# Design review: a minibinder against a phage tail tube protein

The target is a bacteriophage tail tube protein from Desulfovibrionaceae, or possibly one domain of it: MPQITGKAIIKVDGNQWRTTDGCKLHPGGVEREPKVGGGKVHGYNEKTKAPELDASVYHTKDTDLTAINAIKNATVIFESDTGDRYLLRNAWVGSQEALDAENGTVGVKMSAESCERL

The starting design is a 94-residue minibinder: SAAERERRGRARVRSSFRILRREARRRIADARRASSENLAKDAASLLNDTRDILQKLKRKNRKSPRIVRLVDRYLRQLAELERELRRVRREINQ

The predicted pose of the binder on its target:
């Protein structure tokens, strides 16, 4: 019976972020869009999707939101509890959501030049 | 088969270390080029993460002597990178 991923660890430039278990990783790569017309499918094209990482970061007195928003060219390691690891190269923060004071979290969206499975 | 699983395991260890080593070398070079202690600390953190990953791989595959020997070889190469980074940090702080 295989173990299913339930939590993950995110390290950005060697610093483990304090995150919820709801992190999402899209490794990127090729997406294919069907092209249709005249009542039939004619084929597909390919589009490149950059790797993406969505994380909810817990806010503490040690959390520098401005520093997080300024991250670019970072090395990110994403490790699932199943032991799978991904290296995101030259990652940057694309957007940062408002601090949710009730839950103590900040949504952070990162993208990267590449995502390689380790 | 057991042989096939062991072969795949070795290939995975090789691929993982190749990727990590490449990134570590890049970050060490960046730290030297910029003469930046902060970048050197980032490089050190990546080397520490790499060591932890190699140790975990060794433990997971402790019953495969070929994989264990491969990881031990990579740990020696990692030690060389750690020494290189220490030299870079001395240069930065002089």
């Amino acid at each position: 019976m295989p173990q299913i991923t339930g939590k993950a660890i995110i390290k950005v430039d060697g610093n483990q972020w304090r995150t919820t278990d709801g992190c999402k990783l899209h490794p990127g790569g090729v997406e294919r869009e069907p092209k249709v017309g005249g009542g039939k499918v004619h084929g597909y094209n390919e589009k490149t999707k950059a790797p993406e990482l969505d994380a909810s970061v817990y806010h503490t007195k040690d959390t520098d939101l401005t520093a997080i928003n300024a991250i670019k060219n970072a090395t990110v390691i994403f490790e699932s509890d199943t032991g799978d690891r991904y290296l995101l190269r030259n990652a940057w923060v694309g957007s940062q959501e408002a601090l949710d004071a009730e839950n103590g979290t900040v949504g952070v969206k990162m993208s990267a030049e590449s995502c390689e499975r380790l | 088969s057991a042989a096939e699983r062991e072969r795949r395991g070795r290939a995975r260890v090789r691929s993982s270390f190749r990727i990590l080593r490449r990134e570590a070398r890049r970050r060490i070079a960046d730290a030297r080029r910029a003469s930046s202690e902060n970048l050197a600390k980032d490089a050190a953190s990546l080397l520490n993460d790499t060591r932890d990953i190699l140790q975990k791989l060794k433990r997971k595959n402790r019953k495969s002597p070929r994989i264990v020997r491969l990881v031990d070889r990579y740990l020696r190469q990692l030690a060389e990178l750690e020494r290189e980074l220490r030299r870079v940090r001395r240069e930065i702080n002089q």

The site lies across target strands and adjoining loops, where nonpolar Ile77, Leu87 and Leu118 sit among polar and charged residues, including Lys11, Asp13, Thr75, Glu79, Arg85 and Glu116. The binder meets it with helices 1 and 2. All structures and binding changes here come from computational modelling rather than measurement.

Each design mutates the template, meaning the best design so far, and is compared with it. Residues below belong to the binder unless labelled as the target's.

## 1. Arg26 to Gln and Ile53 to Glu

Arg26 on helix 1 grazes target Thr75, Arg89 and Asn90, while Ile53 on helix 2 rests against target Arg85. Predicted affinity for the double variant drops sharply. The model cannot place it reliably, and either mutation could be responsible.

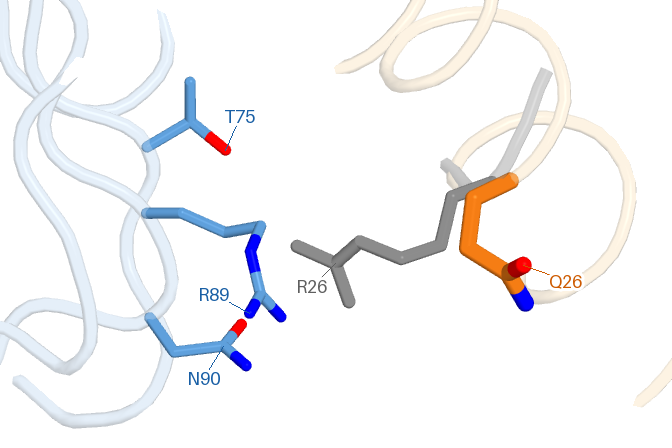
Arg26 (gray) to Gln (orange), overlaid on the template's pose, with target Thr75, Arg89 and Asn90 (blue). Throughout, dashed lines are the polar contacts of just the one model drawn; some don't hold up in repeat predictions, and the text doesn't count them.

## 2. Asp49 to Ser

Asp49 on helix 2 lies against target Lys11 and forms a salt bridge with it. The modelled interaction loses much of its strength against the template. No dependable pose emerges, plausibly because serine offers lysine neither a negative charge nor much surface.

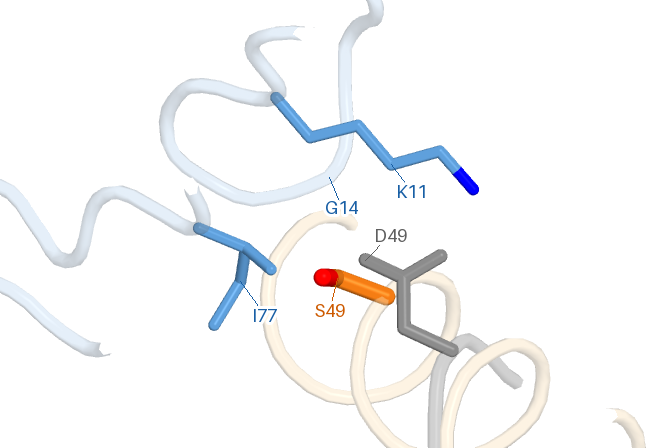
Asp49 to Ser, with target Lys11, Gly14 and Ile77.

## 3. Ile53 to Glu

This time Ile53, which contacts target Arg85, changes alone. The short version: likely much worse binding. The pose is uncertain, but the position may need nonpolar packing more than a charge partner for arginine. This mutation alone could account for the loss in design 1.

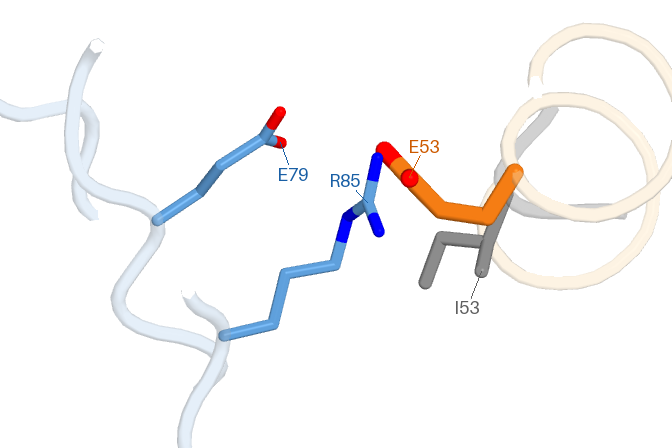
Ile53 to Glu, overlaid on the template's pose, with target Glu79 and Arg85.

## 4. Arg27 to Asn and Asp49 to Ala

Arg27 on helix 1 forms a salt bridge with target Asp13 and a hydrogen bond with target Thr75; Asp49 pairs with target Lys11. Predicted affinity falls steeply. There is no reliable pose, and although both mutations remove paired charges, their effects cannot be separated.

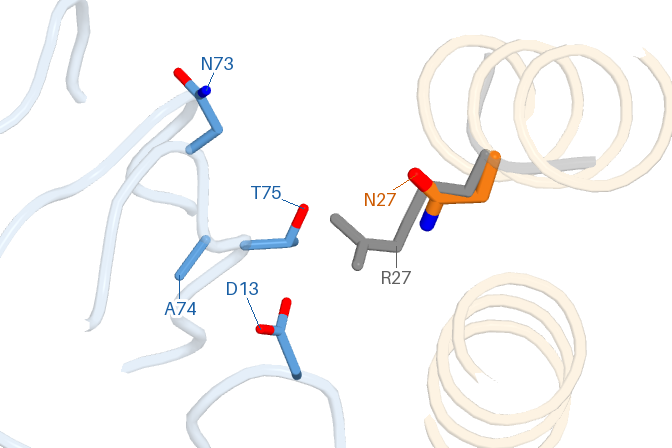
Arg27 to Asn, overlaid on the template's pose, with target Asp13 and Thr75.

## 5. Leu20 to Lys

Leu20 on helix 1 leans on target Leu118. The lysine variant's computed interaction is far weaker than the template's. Its placement is unresolved, probably because a charge suits this leucine-to-leucine contact poorly.

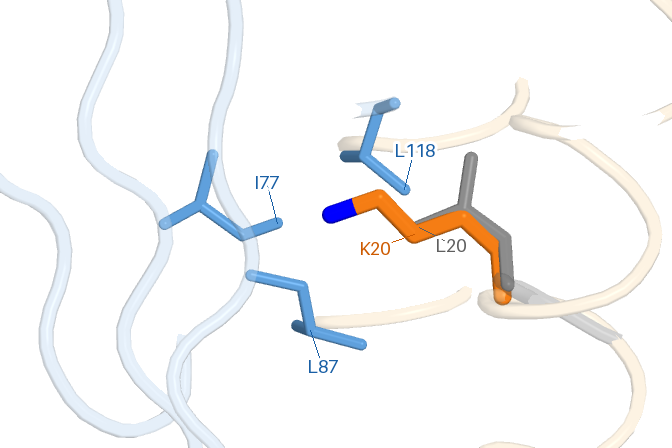
Leu20 to Lys, overlaid on the template's pose, with target Ile77, Leu87 and Leu118.

## 6. Ile19 to Thr

Ile19 on helix 1 nestles against target Leu87, Glu116 and Leu118. In short, binding is likely much worse. The model finds no convincing arrangement; smaller, more polar threonine presumably covers the leucines less well.

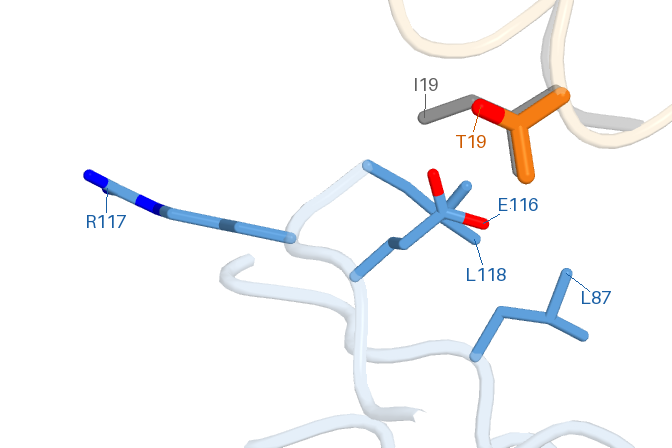
Ile19 to Thr, overlaid on the template's pose, with target Leu87, Glu116 and Leu118.

## 7. Lys56 to Arg

Lys56 on helix 2 forms a salt bridge with target Glu79, near the like charge of target Arg85. Predicted affinity stays about the same. Arginine keeps both relationships, which probably explains the tie. The template retains lysine.

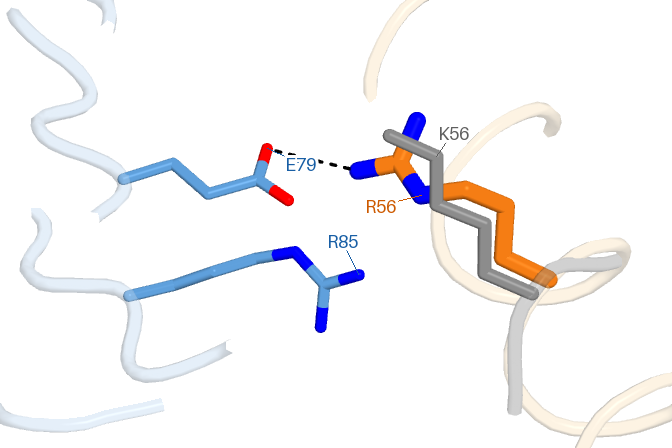
Lys56 to Arg, with target Glu79 and Arg85.

## 8. Arg27 to Pro

Arg27 links helix 1 to target Asp13 and Thr75. The modelled interaction loses a great deal of strength. No trustworthy pose remains. Proline cannot supply arginine's polar contacts and may also distort the helix.

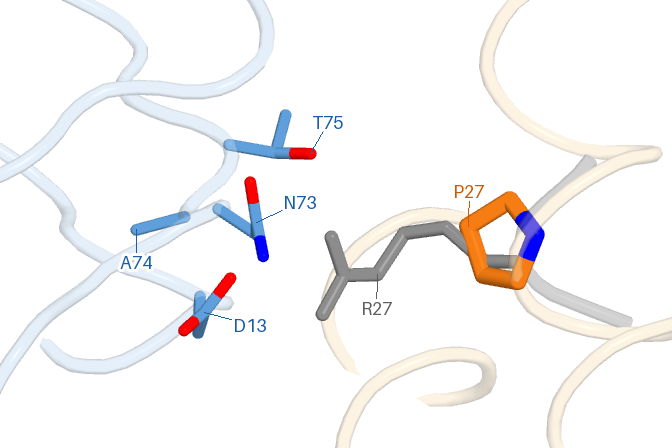
Arg27 to Pro, overlaid on the template's pose, with target Asp13 and Thr75.

## 9. Arg10 to Tyr

Arg10 on helix 1 has no consistent contact with the target. The short version for tyrosine: likely better binding. Tyr10 has no regular partner either, although Glu23 now touches target Leu87 and Arg26 touches target Arg89. The contacts offer no direct explanation. This design becomes the template.

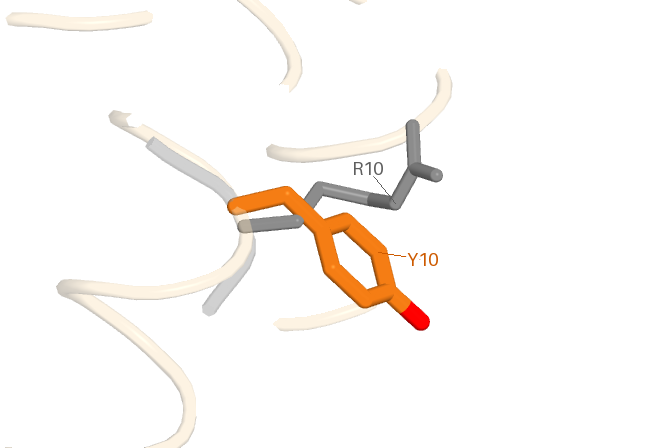
Arg10 to Tyr, with no target residue near enough to draw.

## 10. Ser16 to Lys

Ser16 on helix 1 sits against target Leu118. Predicted affinity for the lysine variant goes far down. It cannot be placed with confidence, perhaps because a long, charged side chain crowds that leucine.

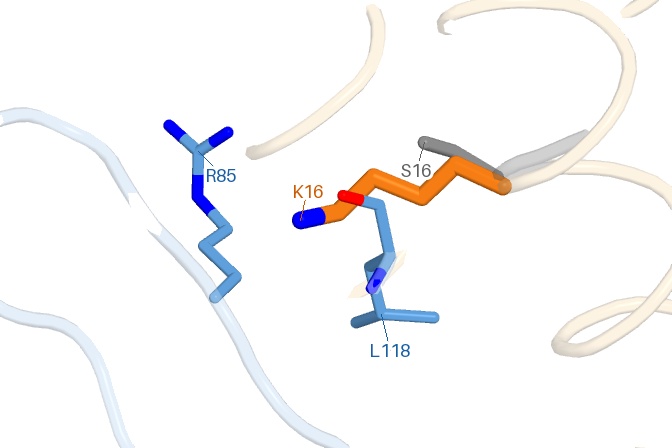
Ser16 to Lys, overlaid on the template's pose, with target Arg85 and Leu118.

## 11. Asp49 to Glu

In this template, Asp49 pairs with target Lys11 and touches target Ile77. The glutamate variant's computed interaction loses strength. Glu49 preserves both contacts but brings its charge close to target Glu79, so repulsion may be the cost of its extra length.

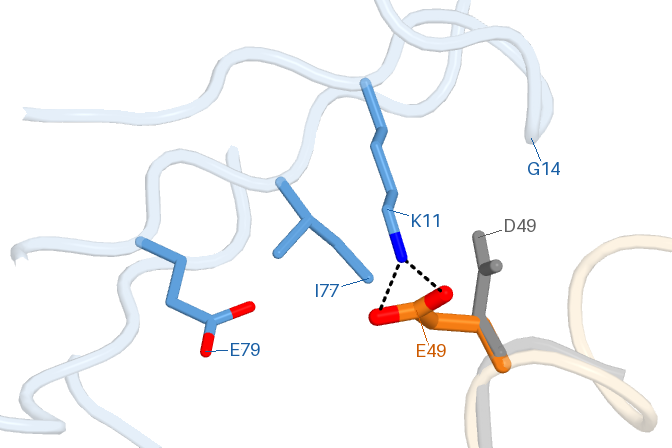
Asp49 to Glu, with target Lys11, Ile77 and Glu79.

## 12. Ser16 to Ala and Ile19 to Arg

Both original residues touch target Leu118, and Ile19 also meets target Glu116. In brief, much worse binding is expected. No reliable pose results. Losing nonpolar Ile19 is a plausible cause, given design 6, but neither substitution is isolated.

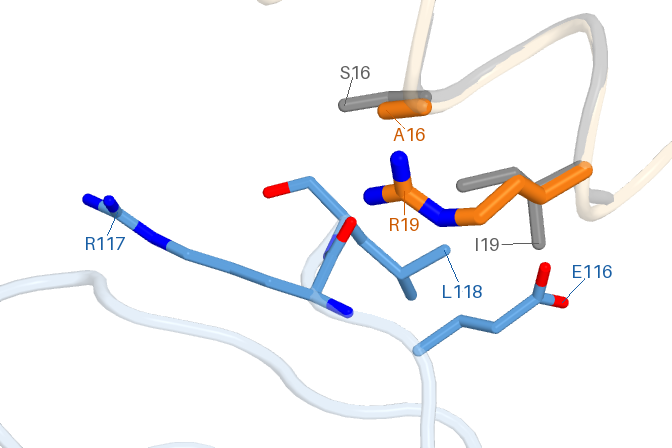
Ser16 to Ala and Ile19 to Arg, overlaid on the template's pose, with target Glu116, Arg117 and Leu118.

## 13. Arg12 to His

Arg12 on helix 1 lies against target Leu118 and hydrogen-bonds to its backbone, close to positively charged target Arg117. Predicted affinity drops sharply. The pose is uncertain; histidine may be too short for that backbone bond, outweighing any relief from repulsion.

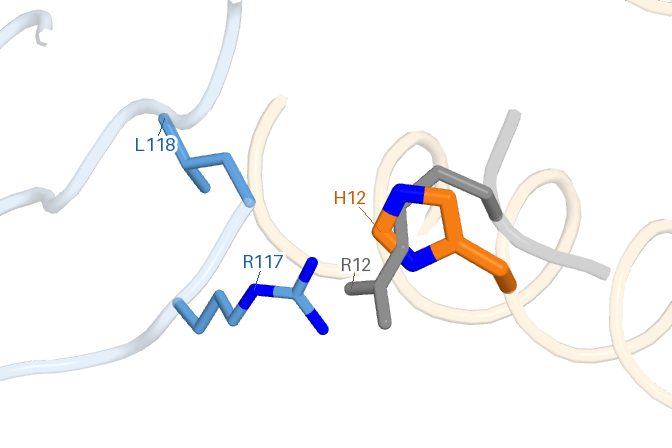
Arg12 to His, with target Arg117 and Leu118.

## 14. Asp49 to Thr

Asp49 supplies a salt bridge to target Lys11 and packing against target Ile77. The modelled interaction weakens relative to the template. Thr49 only brushes those residues, and the missing charge pair is the likely cause. Elsewhere, Ser45 gains contact with target Gly14, while Arg26 loses its packing against target Arg89.

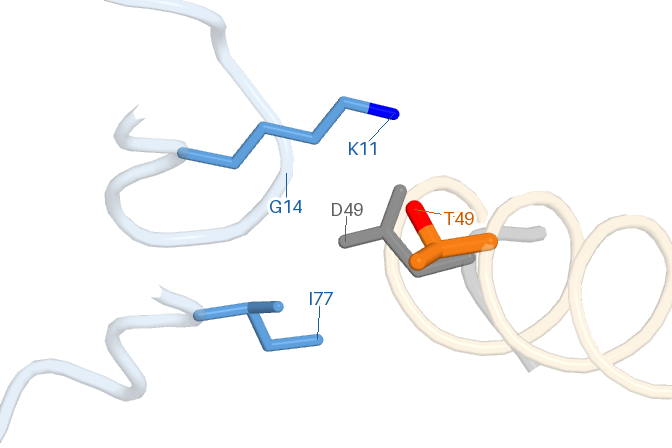
Asp49 to Thr, with target Lys11, Gly14 and Ile77.

## 15. Glu23 to Met and Ile53 to Leu

Glu23 on helix 1 hydrogen-bonds to target Thr75 and touches target Leu87 and Arg89; Ile53 meets target Arg85. The short version: likely far worse binding. The model settles on no clear pose. Losing the hydrogen bond, reshaping position 53, or both could be responsible.

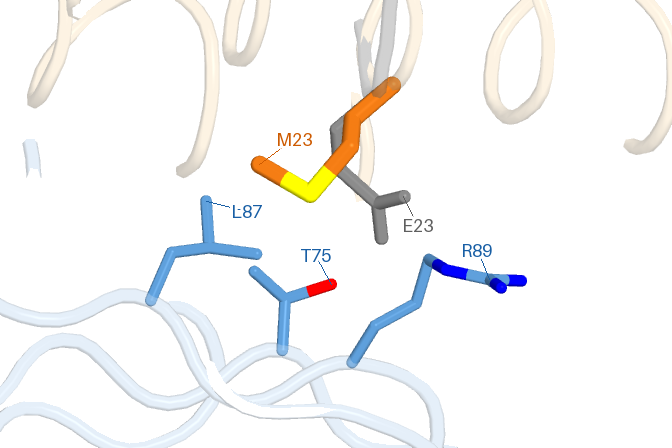
Glu23 to Met, overlaid on the template's pose, with target Thr75, Leu87 and Arg89.

## 16. Asp42 to Asn and Leu57 to Glu

On helix 2, Asp42 sits against the like charge of target Asp13, and Leu57 scarcely reaches target Arg85. Predicted affinity for the double variant goes up. Asn42 only skims target Asp13, while Glu57 forms a salt bridge with target Arg85. Asp52 also pairs with target Lys11, and Lys56 is no longer close to target Arg85. Better charge matching probably helps, though neither mutation can take sole credit. Both join Tyr10 in the template.

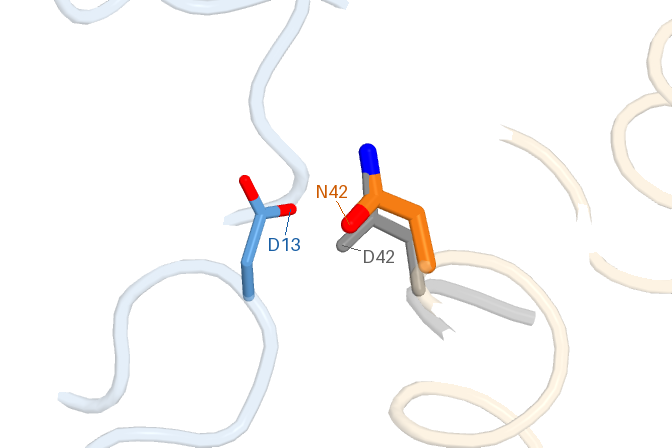
Asp42 to Asn, with target Asp13.

## 17. Ser45 to Gly

Ser45 on helix 2 hydrogen-bonds to the backbone of target Asp13. The computed interaction gains strength over the template. Gly45 makes only faint contact with target Asp13 and Gly14. However, target Asp13 gains a salt bridge from Arg27 and a hydrogen bond from Asn42, and Glu23 settles against target Thr75. Removing the side chain may let these neighbours fit better. Gly45 is carried forward.

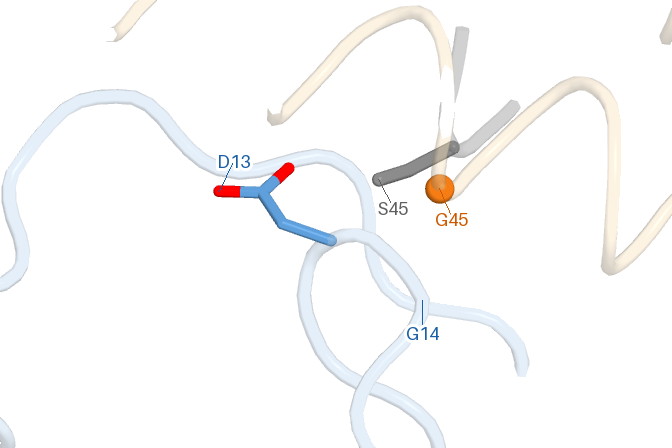
Ser45 to Gly, with target Asp13 and Gly14.

## 18. Glu23 to Asp

Glu23 hydrogen-bonds to target Thr75 and lies against target Thr75, Leu87 and Arg89. In short, binding is likely much worse. Asp23 keeps only the contact with target Arg89. Arg26 loses its hydrogen bond to target Asn90, and Arg27 and Asp49 lose their salt bridges, although Asn42 gains a hydrogen bond to the backbone of target Asn73. The shorter side chain probably cannot reach target Thr75, unsettling the wider interface. Glu23 stays.

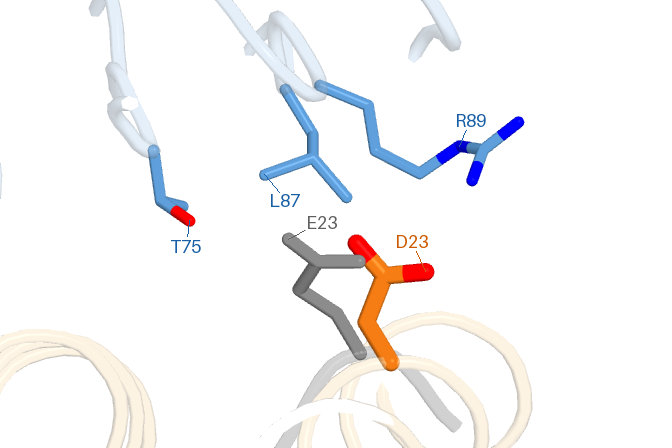
Glu23 to Asp, with target Thr75, Leu87 and Arg89.

## The resulting design

Design 17 is the best overall, with far better predicted binding than the start. It carries Arg10 to Tyr, Asp42 to Asn, Ser45 to Gly and Leu57 to Glu.

Its sequence is: SAAERERRGYARVRSSFRILRREARRRIADARRASSENLAKNAAGLLNDTRDILQKEKRKNRKSPRIVRLVDRYLRQLAELERELRRVRREINQ

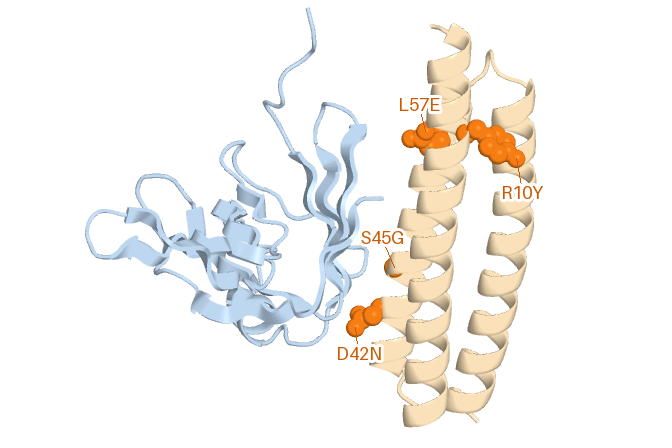
The final complex, with the target pale blue, the binder pale orange and side chains that differ from the start as orange spheres.

## What this target wants from a binder

On helix 1, the predictions favor surrounding target Leu118 with nonpolar Ile19 and Leu20, small Ser16, and an Arg12 long enough to reach its backbone. Further along, they favor full-length Glu23 at target Thr75 and Arg27 at target Asp13. Tyr10 helps for reasons that remain unclear.

On helix 2, they favor aspartate at 49 for target Lys11, isoleucine at 53 against target Ile77 and Arg85, and glycine at 45 beside the target loop. Lysine or arginine at 56 serves target Glu79 about equally. Neutral Asn42 near target Asp13 and acidic Glu57 facing target Arg85 are favored as a pair.

The modelled results argue against polar or charged replacements at 19, 20 and 53, lysine at 16, histidine at 12 and proline at 27. Matching charge is not enough: shortening the acid at 23 or lengthening the one at 49 lowers predicted affinity.